# Nanobody mutations at an interface with 3-dehydroquinate dehydratase

The target is 3-dehydroquinate dehydratase: MNILVLNGPNLATLGRREVEIYGKETLADIEKAMMHRAGELQSKLRFFQSNHEGALIDEIESRASETDAIIINPGGLSHTSYPLYDALRAFAKPVLEVHISNIFAREEFRHRSVTGAAAVGVITGLGTSSYLLALEFLTRERGR

The starting nanobody, numbered sequentially and not by an antibody scheme, is: EVQLVESGGGLVQAGGSLRLSCVASGITISGKQLAWYRQPPGNERDWVATIQADGTKYADSVKGRFTVSRDNAKNTLYLQMNSLEPEDTATYYCWDLKGNIWGQGTLVTVSS

Co-folded model of the target and the binder:
Amino acid sequence: MNILVLNGPNLATLGRREVEIYGKETLADIEKAMMHRAGELQSKLRFFQSNHEGALIDEIESRASETDAIIINPGGLSHTSYPLYDALRAFAKPVLEVHISNIFAREEFRHRSVTGAAAVGVITGLGTSSYLLALEFLTRERGR
Amino acid sequence: EVQLVESGGGLVQAGGSLRLSCVASGITISGKQLAWYRQPPGNERDWVATIQADGTKYADSVKGRFTVSRDNAKNTLYLQMNSLEPEDTATYYCWDLKGNIWGQGTLVTVSS
């Protein structure tokens, strides 16, 4: 299974800012944990992070034919981006949305996920485990 | 309860055609995002096509040969398969993506 793992705005600074909200794990730490688990699950991962909405959309479009599923942490775009929602829906294969923090325990403007409506599910508030559980779900579904 | 039931599989010679059906119960298929997948013998399930409210998308390996349609009155999704090749041999499944519901599958065998 080929999985595209996307991280949206401000996620490149994980582990250095707002650590009481997001923890001390960096994006590189998350990717390393995911790659280790994907090897055990016989899955291939591709990682991409951008602060730019259009770059995320372009990555989805350019990789669509070689991608079986998407795991995405949209960052703040989760709450605002109809264009990213449209791109995720047009992908036409499974999408899982993840969040490190519990977005329902944050500011009211974070309580709605526009992009989550394009996903088969949303995992929020479990730190690095949000990504790992999304990976487990996608690989378990393909084998059933 | 929600069920998807595939039918129409069988043995066909290369170059032939088959039409698969997926009958839904417990859900209405109109406007839903539904997919066809196939599992070749000894391999993982591969994506074939997805139909949604604004169109249908196909895997490159089946474009121009396979067509997905739905009949809302019969609550049925179809896969028309033309110009079949031995590489199309698989168990074919329909899937409700957002409901995460699979059918039991129907076997298609394409002989040379």

All structures and binding outcomes here come from computation, not experiment.

## The CDR loops around target Ala92

The first mutant carries Lys57Phe in the binder's CDR2, where the lysine hydrogen-bonds to the backbone of target Ala90 and rests against Ala92. When introduced into this binder, Lys57Phe improves predicted binding, and the mutant becomes the running best. The ring lies against both alanines, while binder Trp47 gains contact with target Ala92 and binder Gln52 adds a hydrogen bond to target Arg89. Covering two small nonpolar side chains probably outweighs the lost hydrogen bond.

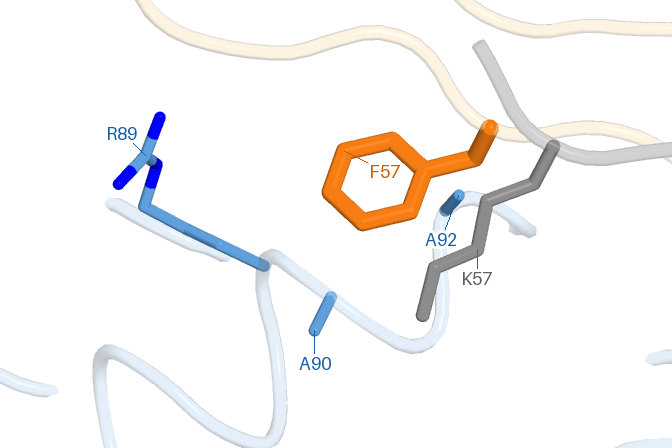
Lys57Phe is shown with the old side chain gray, the new one orange, and target Arg89, Ala90 and Ala92 blue. The close-ups each come from a single predicted structure, whose polar contacts are dashed; only those that persist from model to model count as bonds in the text.

The next mutant combines Phe57Trp with Leu97Tyr and Asn100Ile in CDR3. Binder Phe57 covers the two target alanines, Leu97 grazes target Ala92 and Val120, and Asn100 grazes target Phe137. Against the target, this variant is predicted to perform worse than the running best. Trp57 adds contact with target Arg89, and Ile100 settles against target Phe137. Tyr97 hydrogen-bonds to the target's Ala92 backbone and meets its Lys93, Pro94 and Val120. These added contacts do not explain the decline.

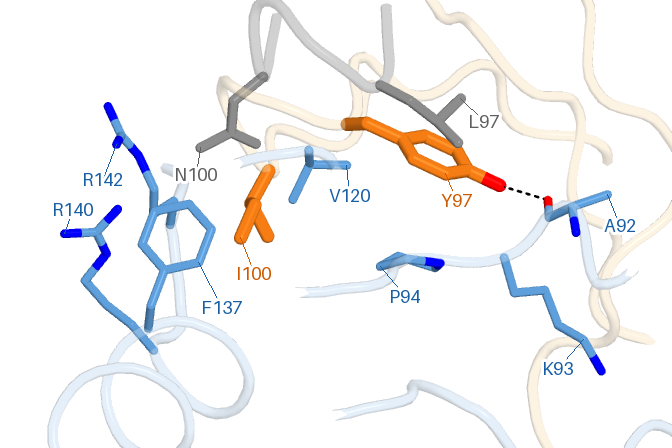
Leu97Tyr and Asn100Ile are shown near target Ala92, Lys93, Pro94, Val120 and Phe137.

Gln52Glu, Phe57Glu and Leu97Tyr replace the CDR2 glutamine bonded to target Arg89, the ring over the target alanines, and the lightly engaged leucine. One would expect this variant to bind far more weakly than the running best. No reliable binding geometry emerges. A carboxylate may be costly to bury against alanines, although its effect is not isolated.

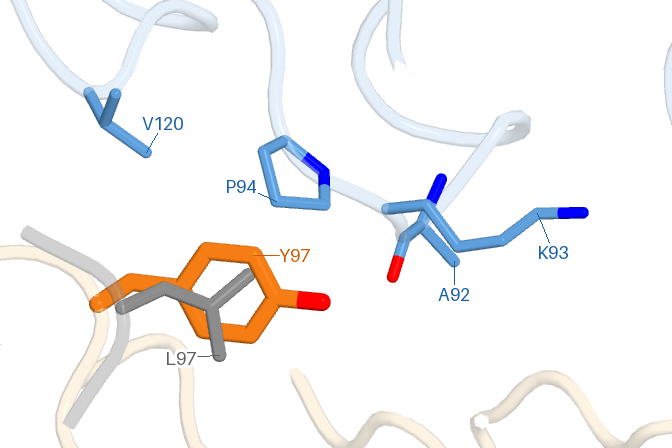
Leu97Tyr is overlaid on the earlier design's pose beside target Ala92, Lys93, Pro94 and Val120.

Gln33Arg changes a CDR1 residue that only brushes target Ala92. The predicted consequence is preserved binding, and the mutation is not carried forward. Arg33 hydrogen-bonds to the backbone of target Ala118 but sits near the positive charge of target Arg89, which also loses a hydrogen bond from binder Gln52. The gain and the costs plausibly cancel.

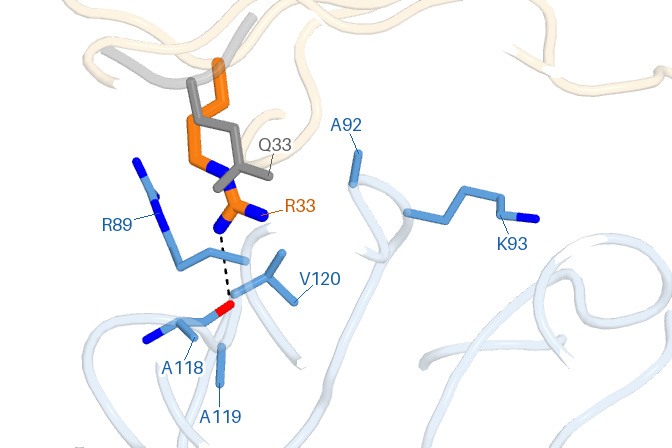
Gln33Arg is shown among target Arg89, Ala92, Ala118 and their neighbours.

Thr50Arg and Asp54Tyr both alter CDR2. Thr50 contacts target Ala92 and hydrogen-bonds to its backbone, while Asp54 forms a salt bridge with target Arg89. Per the model, binding moves sharply downward relative to the running best, with no dependable placement of the binder. Crowding by the long arginine and loss of the charge pair are both possible causes.

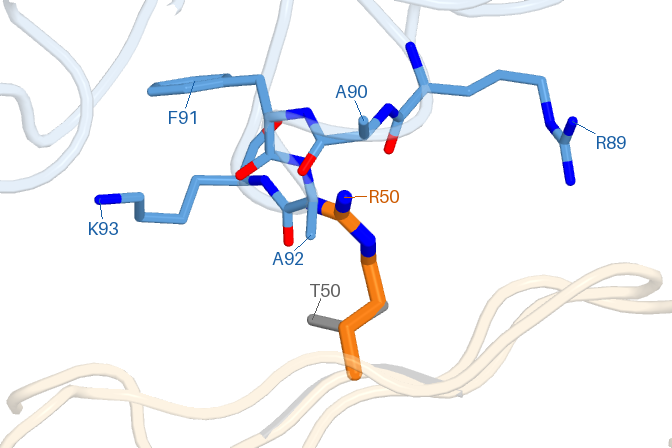
Thr50Arg is superimposed on the earlier design's pose beside target Arg89 through Lys93.

Trp95Leu, Leu97Lys and Ile101Tyr all fall in CDR3. Trp95 lies against target Pro94, Leu97 skims target Ala92 and Val120, and Ile101 has no consistent partner. The computed outcome is a large loss of binding, and the arrangement of the complex is uncertain. A smaller side chain at the proline or a new charge beside nonpolar residues could be responsible.

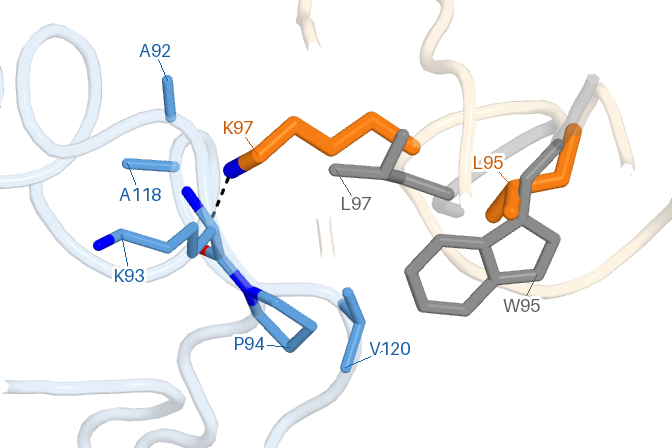
Leu97Lys and Trp95Leu are shown with target Ala92, Lys93, Pro94, Ala118 and Val120.

## CDR2 and the target helix at Arg89

Gln52Tyr, Phe57Gly and Asn100Leu replace, respectively, a hydrogen-bond partner of target Arg89, the ring on target Ala90 and Ala92, and a marginal contact with target Phe137. When introduced together, they severely impair predicted binding. The model finds no convincing pose. Glycine probably leaves the alanines uncovered and loosens the binder's backbone, though the other mutations may contribute.

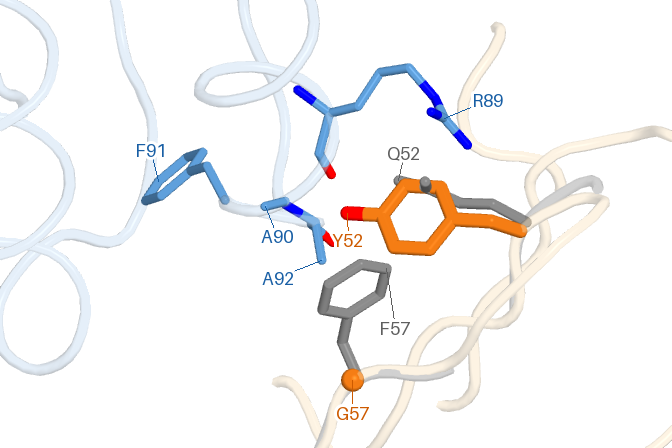
Gln52Tyr and Phe57Gly are overlaid on the earlier design's pose beside target Arg89 through Ala92.

Another mutant joins Gln52Tyr to Phe57Tyr and Gly99Asn, changing the same two CDR2 contacts and a CDR3 glycine with no lasting contact. It is predicted to perform better than the running best and takes its place. The pose shifts, and both tyrosines lie against target Arg89 and Ala92. Tyr52 retains the hydrogen bond to the target's Arg89 backbone, Tyr57 still covers target Ala90, and Asn99 stays unengaged. Broader aromatic packing may explain the gain, but no single mutation can be credited.

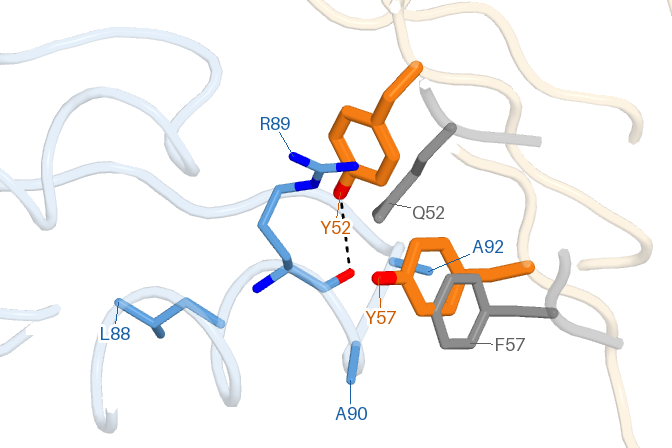
Phe57Tyr and Gln52Tyr are shown with target Leu88, Arg89, Ala90 and Ala92.

Tyr57Lys puts the starting residue in place of the ring on target Arg89, Ala90 and Ala92. One would expect this variant to bind far more weakly than the running best. Unlike the starting design, it has no reliable pose, so tolerance of lysine seems to depend on the other residues. The shifted interface probably relies on the ring, and target Arg89 may repel the added charge.

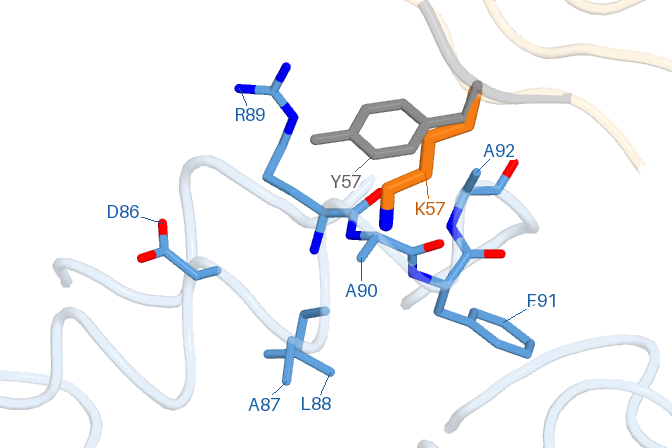
Tyr57Lys is laid over the earlier design's pose beside target Asp86 through Ala92.

Gln33Leu, Asp54Trp and Tyr57Gln come next. Gln33 now skims target Ala118, Ala119 and Val120, Asp54 pairs with target Arg89, and Tyr57 covers target Arg89, Ala90 and Ala92. The predicted consequence is greatly weakened binding. New contacts cannot be assigned, but removing the salt bridge and the ring together is a likely cause.

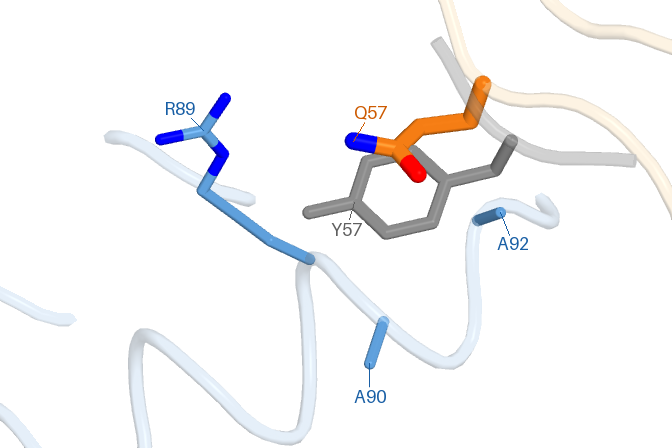
Tyr57Gln is shown with target Arg89, Ala90 and Ala92.

Tyr57Gln also appears with Thr50Leu and Gly55Glu. Besides the ring, this changes the threonine bonded to the target's Ala92 backbone and a CDR2 glycine that just reaches target Arg89. Per the model, binding falls far below that of the running best, and the pose is unresolved. Leucine lacks threonine's hydrogen-bonding hydroxyl, which may compound the loss of aromatic packing.

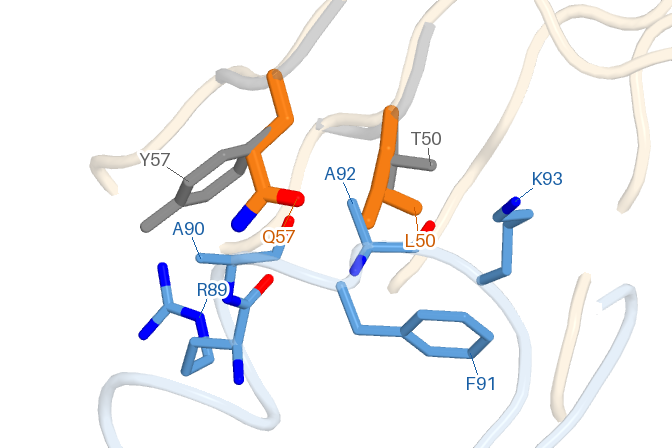
Tyr57Gln and Thr50Leu are superimposed on the earlier design's pose beside target Arg89 through Lys93.

## CDR3, CDR2 and the target's C-terminal region

Tyr52Asp, Leu97Asn and Asn100Val span both loops. Tyr52 contacts target Arg89 and Ala92, Leu97 rests on target Val120, and Asn100 lightly touches target Phe137, Arg140 and Arg142. The computed outcome is a large loss of binding, without a trustworthy pose. Small polar side chains at binder positions 52 and 97 probably give up useful packing.

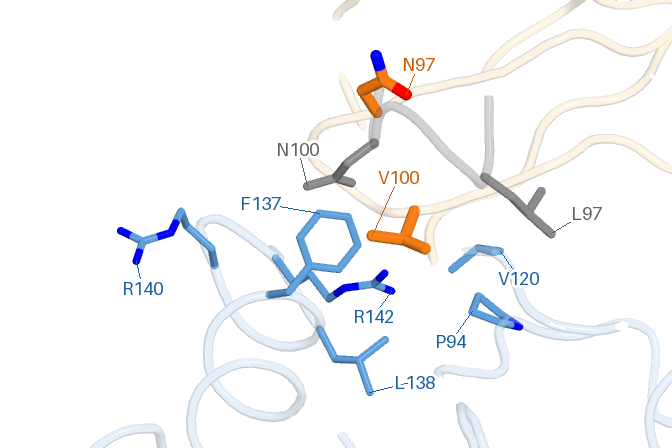
Asn100Val and Leu97Asn are shown near target Val120, Phe137, Arg140 and Arg142.

Trp95Ser and Leu97Tyr change the CDR3 residues lying against target Pro94 and Val120, respectively. When introduced into this binder, the pair improves predicted binding and is carried forward. Ser95 makes no stable contact, but Tyr97 takes over target Pro94, packs against target Leu138 and hydrogen-bonds to its backbone. The tyrosine's own backbone bonds to target Arg140, and binder Asn100 gains hydrogen bonds to the backbones of target Glu141 and Gly143. Removing the bulky tryptophan may make room for the tyrosine, which would fit the poorer results of earlier Leu97Tyr mutants that retain Trp95.

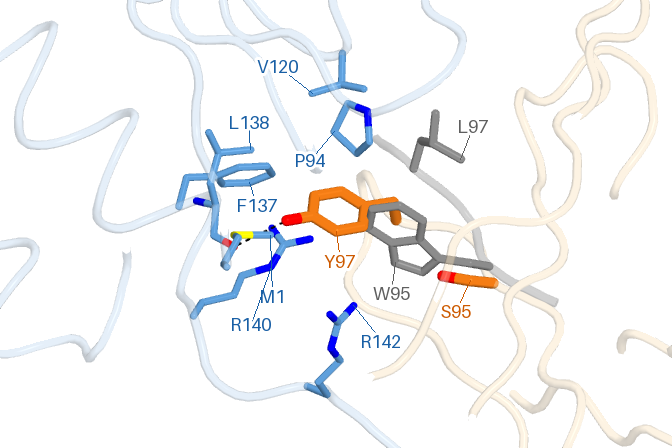
Leu97Tyr and Trp95Ser are shown with target Pro94, Leu138, Arg140 and nearby residues.

Tyr57Gln and Tyr97Ala replace one ring on target Arg89, Ala90 and Ala92 and another on target Pro94 and Leu138. Against the target, this variant is predicted to perform far worse than the running best. It has no well-defined pose, plausibly because both loops lose packing surface at once.

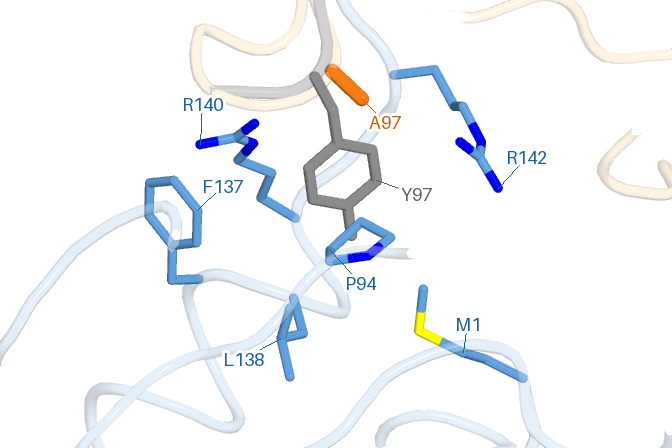
Tyr97Ala is overlaid on the earlier design's pose near target Met1, Pro94, Leu138 and Arg140.

Tyr52Val, Tyr57Phe and Tyr97Phe alter those same two rings and the tyrosine that contacts target Ala92 and bonds to the target's Arg89 backbone. One would expect this variant to bind more tightly, and it becomes the running best. Val52 only grazes target Arg89, while Phe57 keeps the tyrosine's contacts. Phe97 loses the hydrogen bond to target Leu138 but keeps its other contacts and adds target Met1. Binder Asp54 gains a backbone hydrogen bond to target Arg89, and binder Lys98 reaches target Val120. A more hydrophobic ring may suit the nonpolar patch facing position 97, although the three effects are not separated.

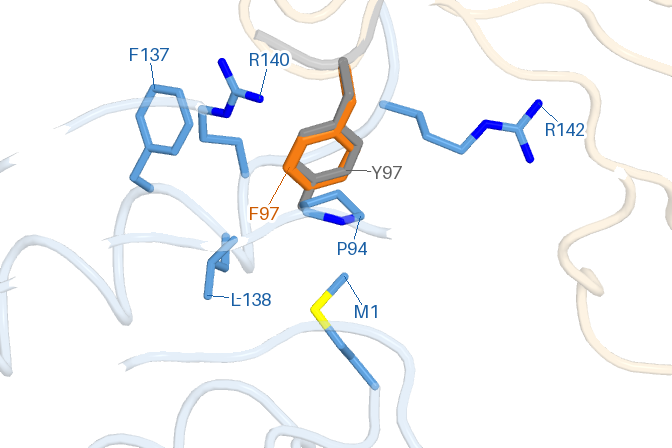
Tyr97Phe is shown with target Met1, Pro94, Phe137, Leu138, Arg140 and Arg142.

Phe57Glu and Lys98Asp change the CDR2 ring on the target alanines and a CDR3 lysine that contacts target Val120 and bonds through its backbone to target Arg140. The predicted consequence is much weaker binding, with no credible geometry. Despite the nearby target arginines, carboxylates probably cannot replace the nonpolar surface of a ring or a long lysine chain.

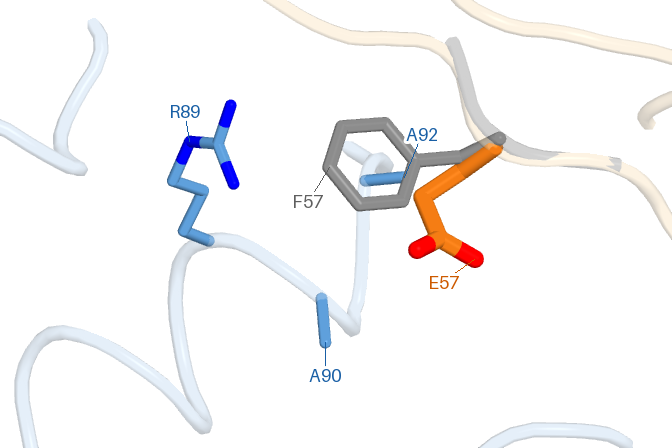
Phe57Glu is laid over the earlier design's pose beside target Arg89, Ala90 and Ala92.

Phe97Val, Lys98Asn and Asn100Val alter three CDR3 residues that all contact target Arg140. Phe97 also covers target Met1, Pro94 and Leu138, Lys98 meets target Val120, and Asn100 bonds to the backbones of target Glu141 and Gly143. Per the model, binding moves steeply downward, and the binder cannot be placed reliably. Shorter side chains likely sacrifice packing, and valine cannot reproduce an amide's hydrogen bonds.

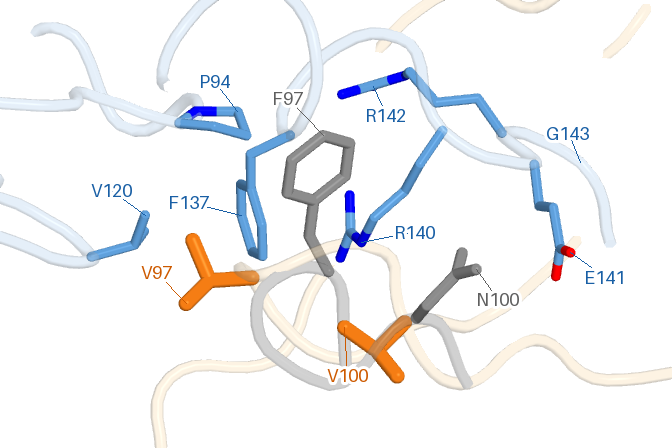
Asn100Val and Phe97Val are shown with target Pro94, Val120, Phe137 and Arg140 through Gly143.

Thr50Gln and Asn99His replace the threonine that fits against and bonds to target Ala92 and an asparagine that brushes target Arg140. The computed outcome is a loss of binding. Gln50 keeps the hydrogen bond to the target's Ala92 backbone but loses the packing, while His99 remains marginal. The compact, branched threonine probably fits better, though an effect of the histidine is not excluded.

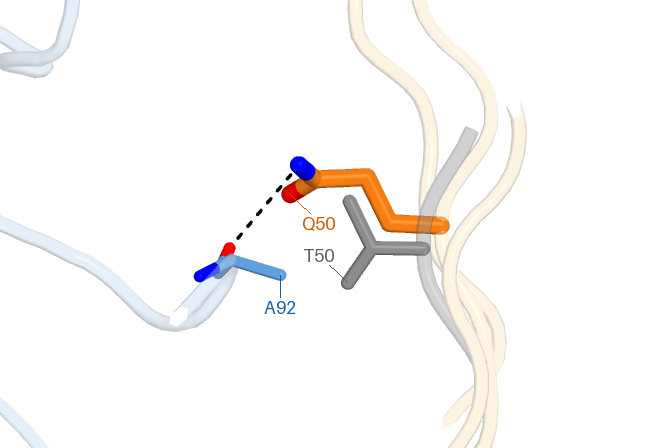
Thr50Gln is shown beside target Ala92.

## The whole interface

The best design overall carries Gln52Val, Lys57Phe, Trp95Ser, Leu97Phe and Gly99Asn relative to the start: EVQLVESGGGLVQAGGSLRLSCVASGITISGKQLAWYRQPPGNERDWVATIVADGTFYADSVKGRFTVSRDNAKNTLYLQMNSLEPEDTATYYCSDFKNNIWGQGTLVTVSS

It is predicted to bind far better than the starting nanobody, and its interface is modelled with confidence. The binder's framework also takes part: Trp47 lies against target Ala92 and Lys93, while Arg45 and Trp102 contact target Arg142, with Arg45 bringing like charges close together.

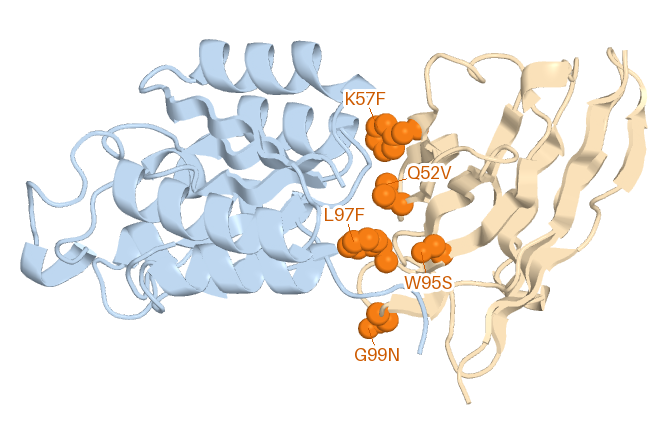
The final complex is shown with the target pale blue, the binder pale orange, and side chains that differ from the start as orange spheres.

The predictions favor a binder that places an aromatic ring on each of two target patches. At binder position 57, phenylalanine or tyrosine covers target Arg89, Ala90 and Ala92, and single mutations in both directions support a ring over lysine. At position 97, either ring covers target Pro94 and Leu138 when paired with a small serine at 95, and phenylalanine also reaches target Met1. Position 52 need not be aromatic, since the best design has valine there.

Around the rings, the predictions favor keeping compact Thr50 against target Ala92, acidic Asp54 paired with target Arg89, the long Lys98 chain on target Val120, and polar Asn100 bonded to the target's C-terminal backbone. They disfavor nonaromatic residues at binder position 57, small or charged ones at 97, larger ones at 50 and 54, hydrophobic ones at 100, and new acidic residues at 52, 55, 57 or 98. Most of these cautions come from mutants with several mutations, so they are less certain than the preference for a ring at 57.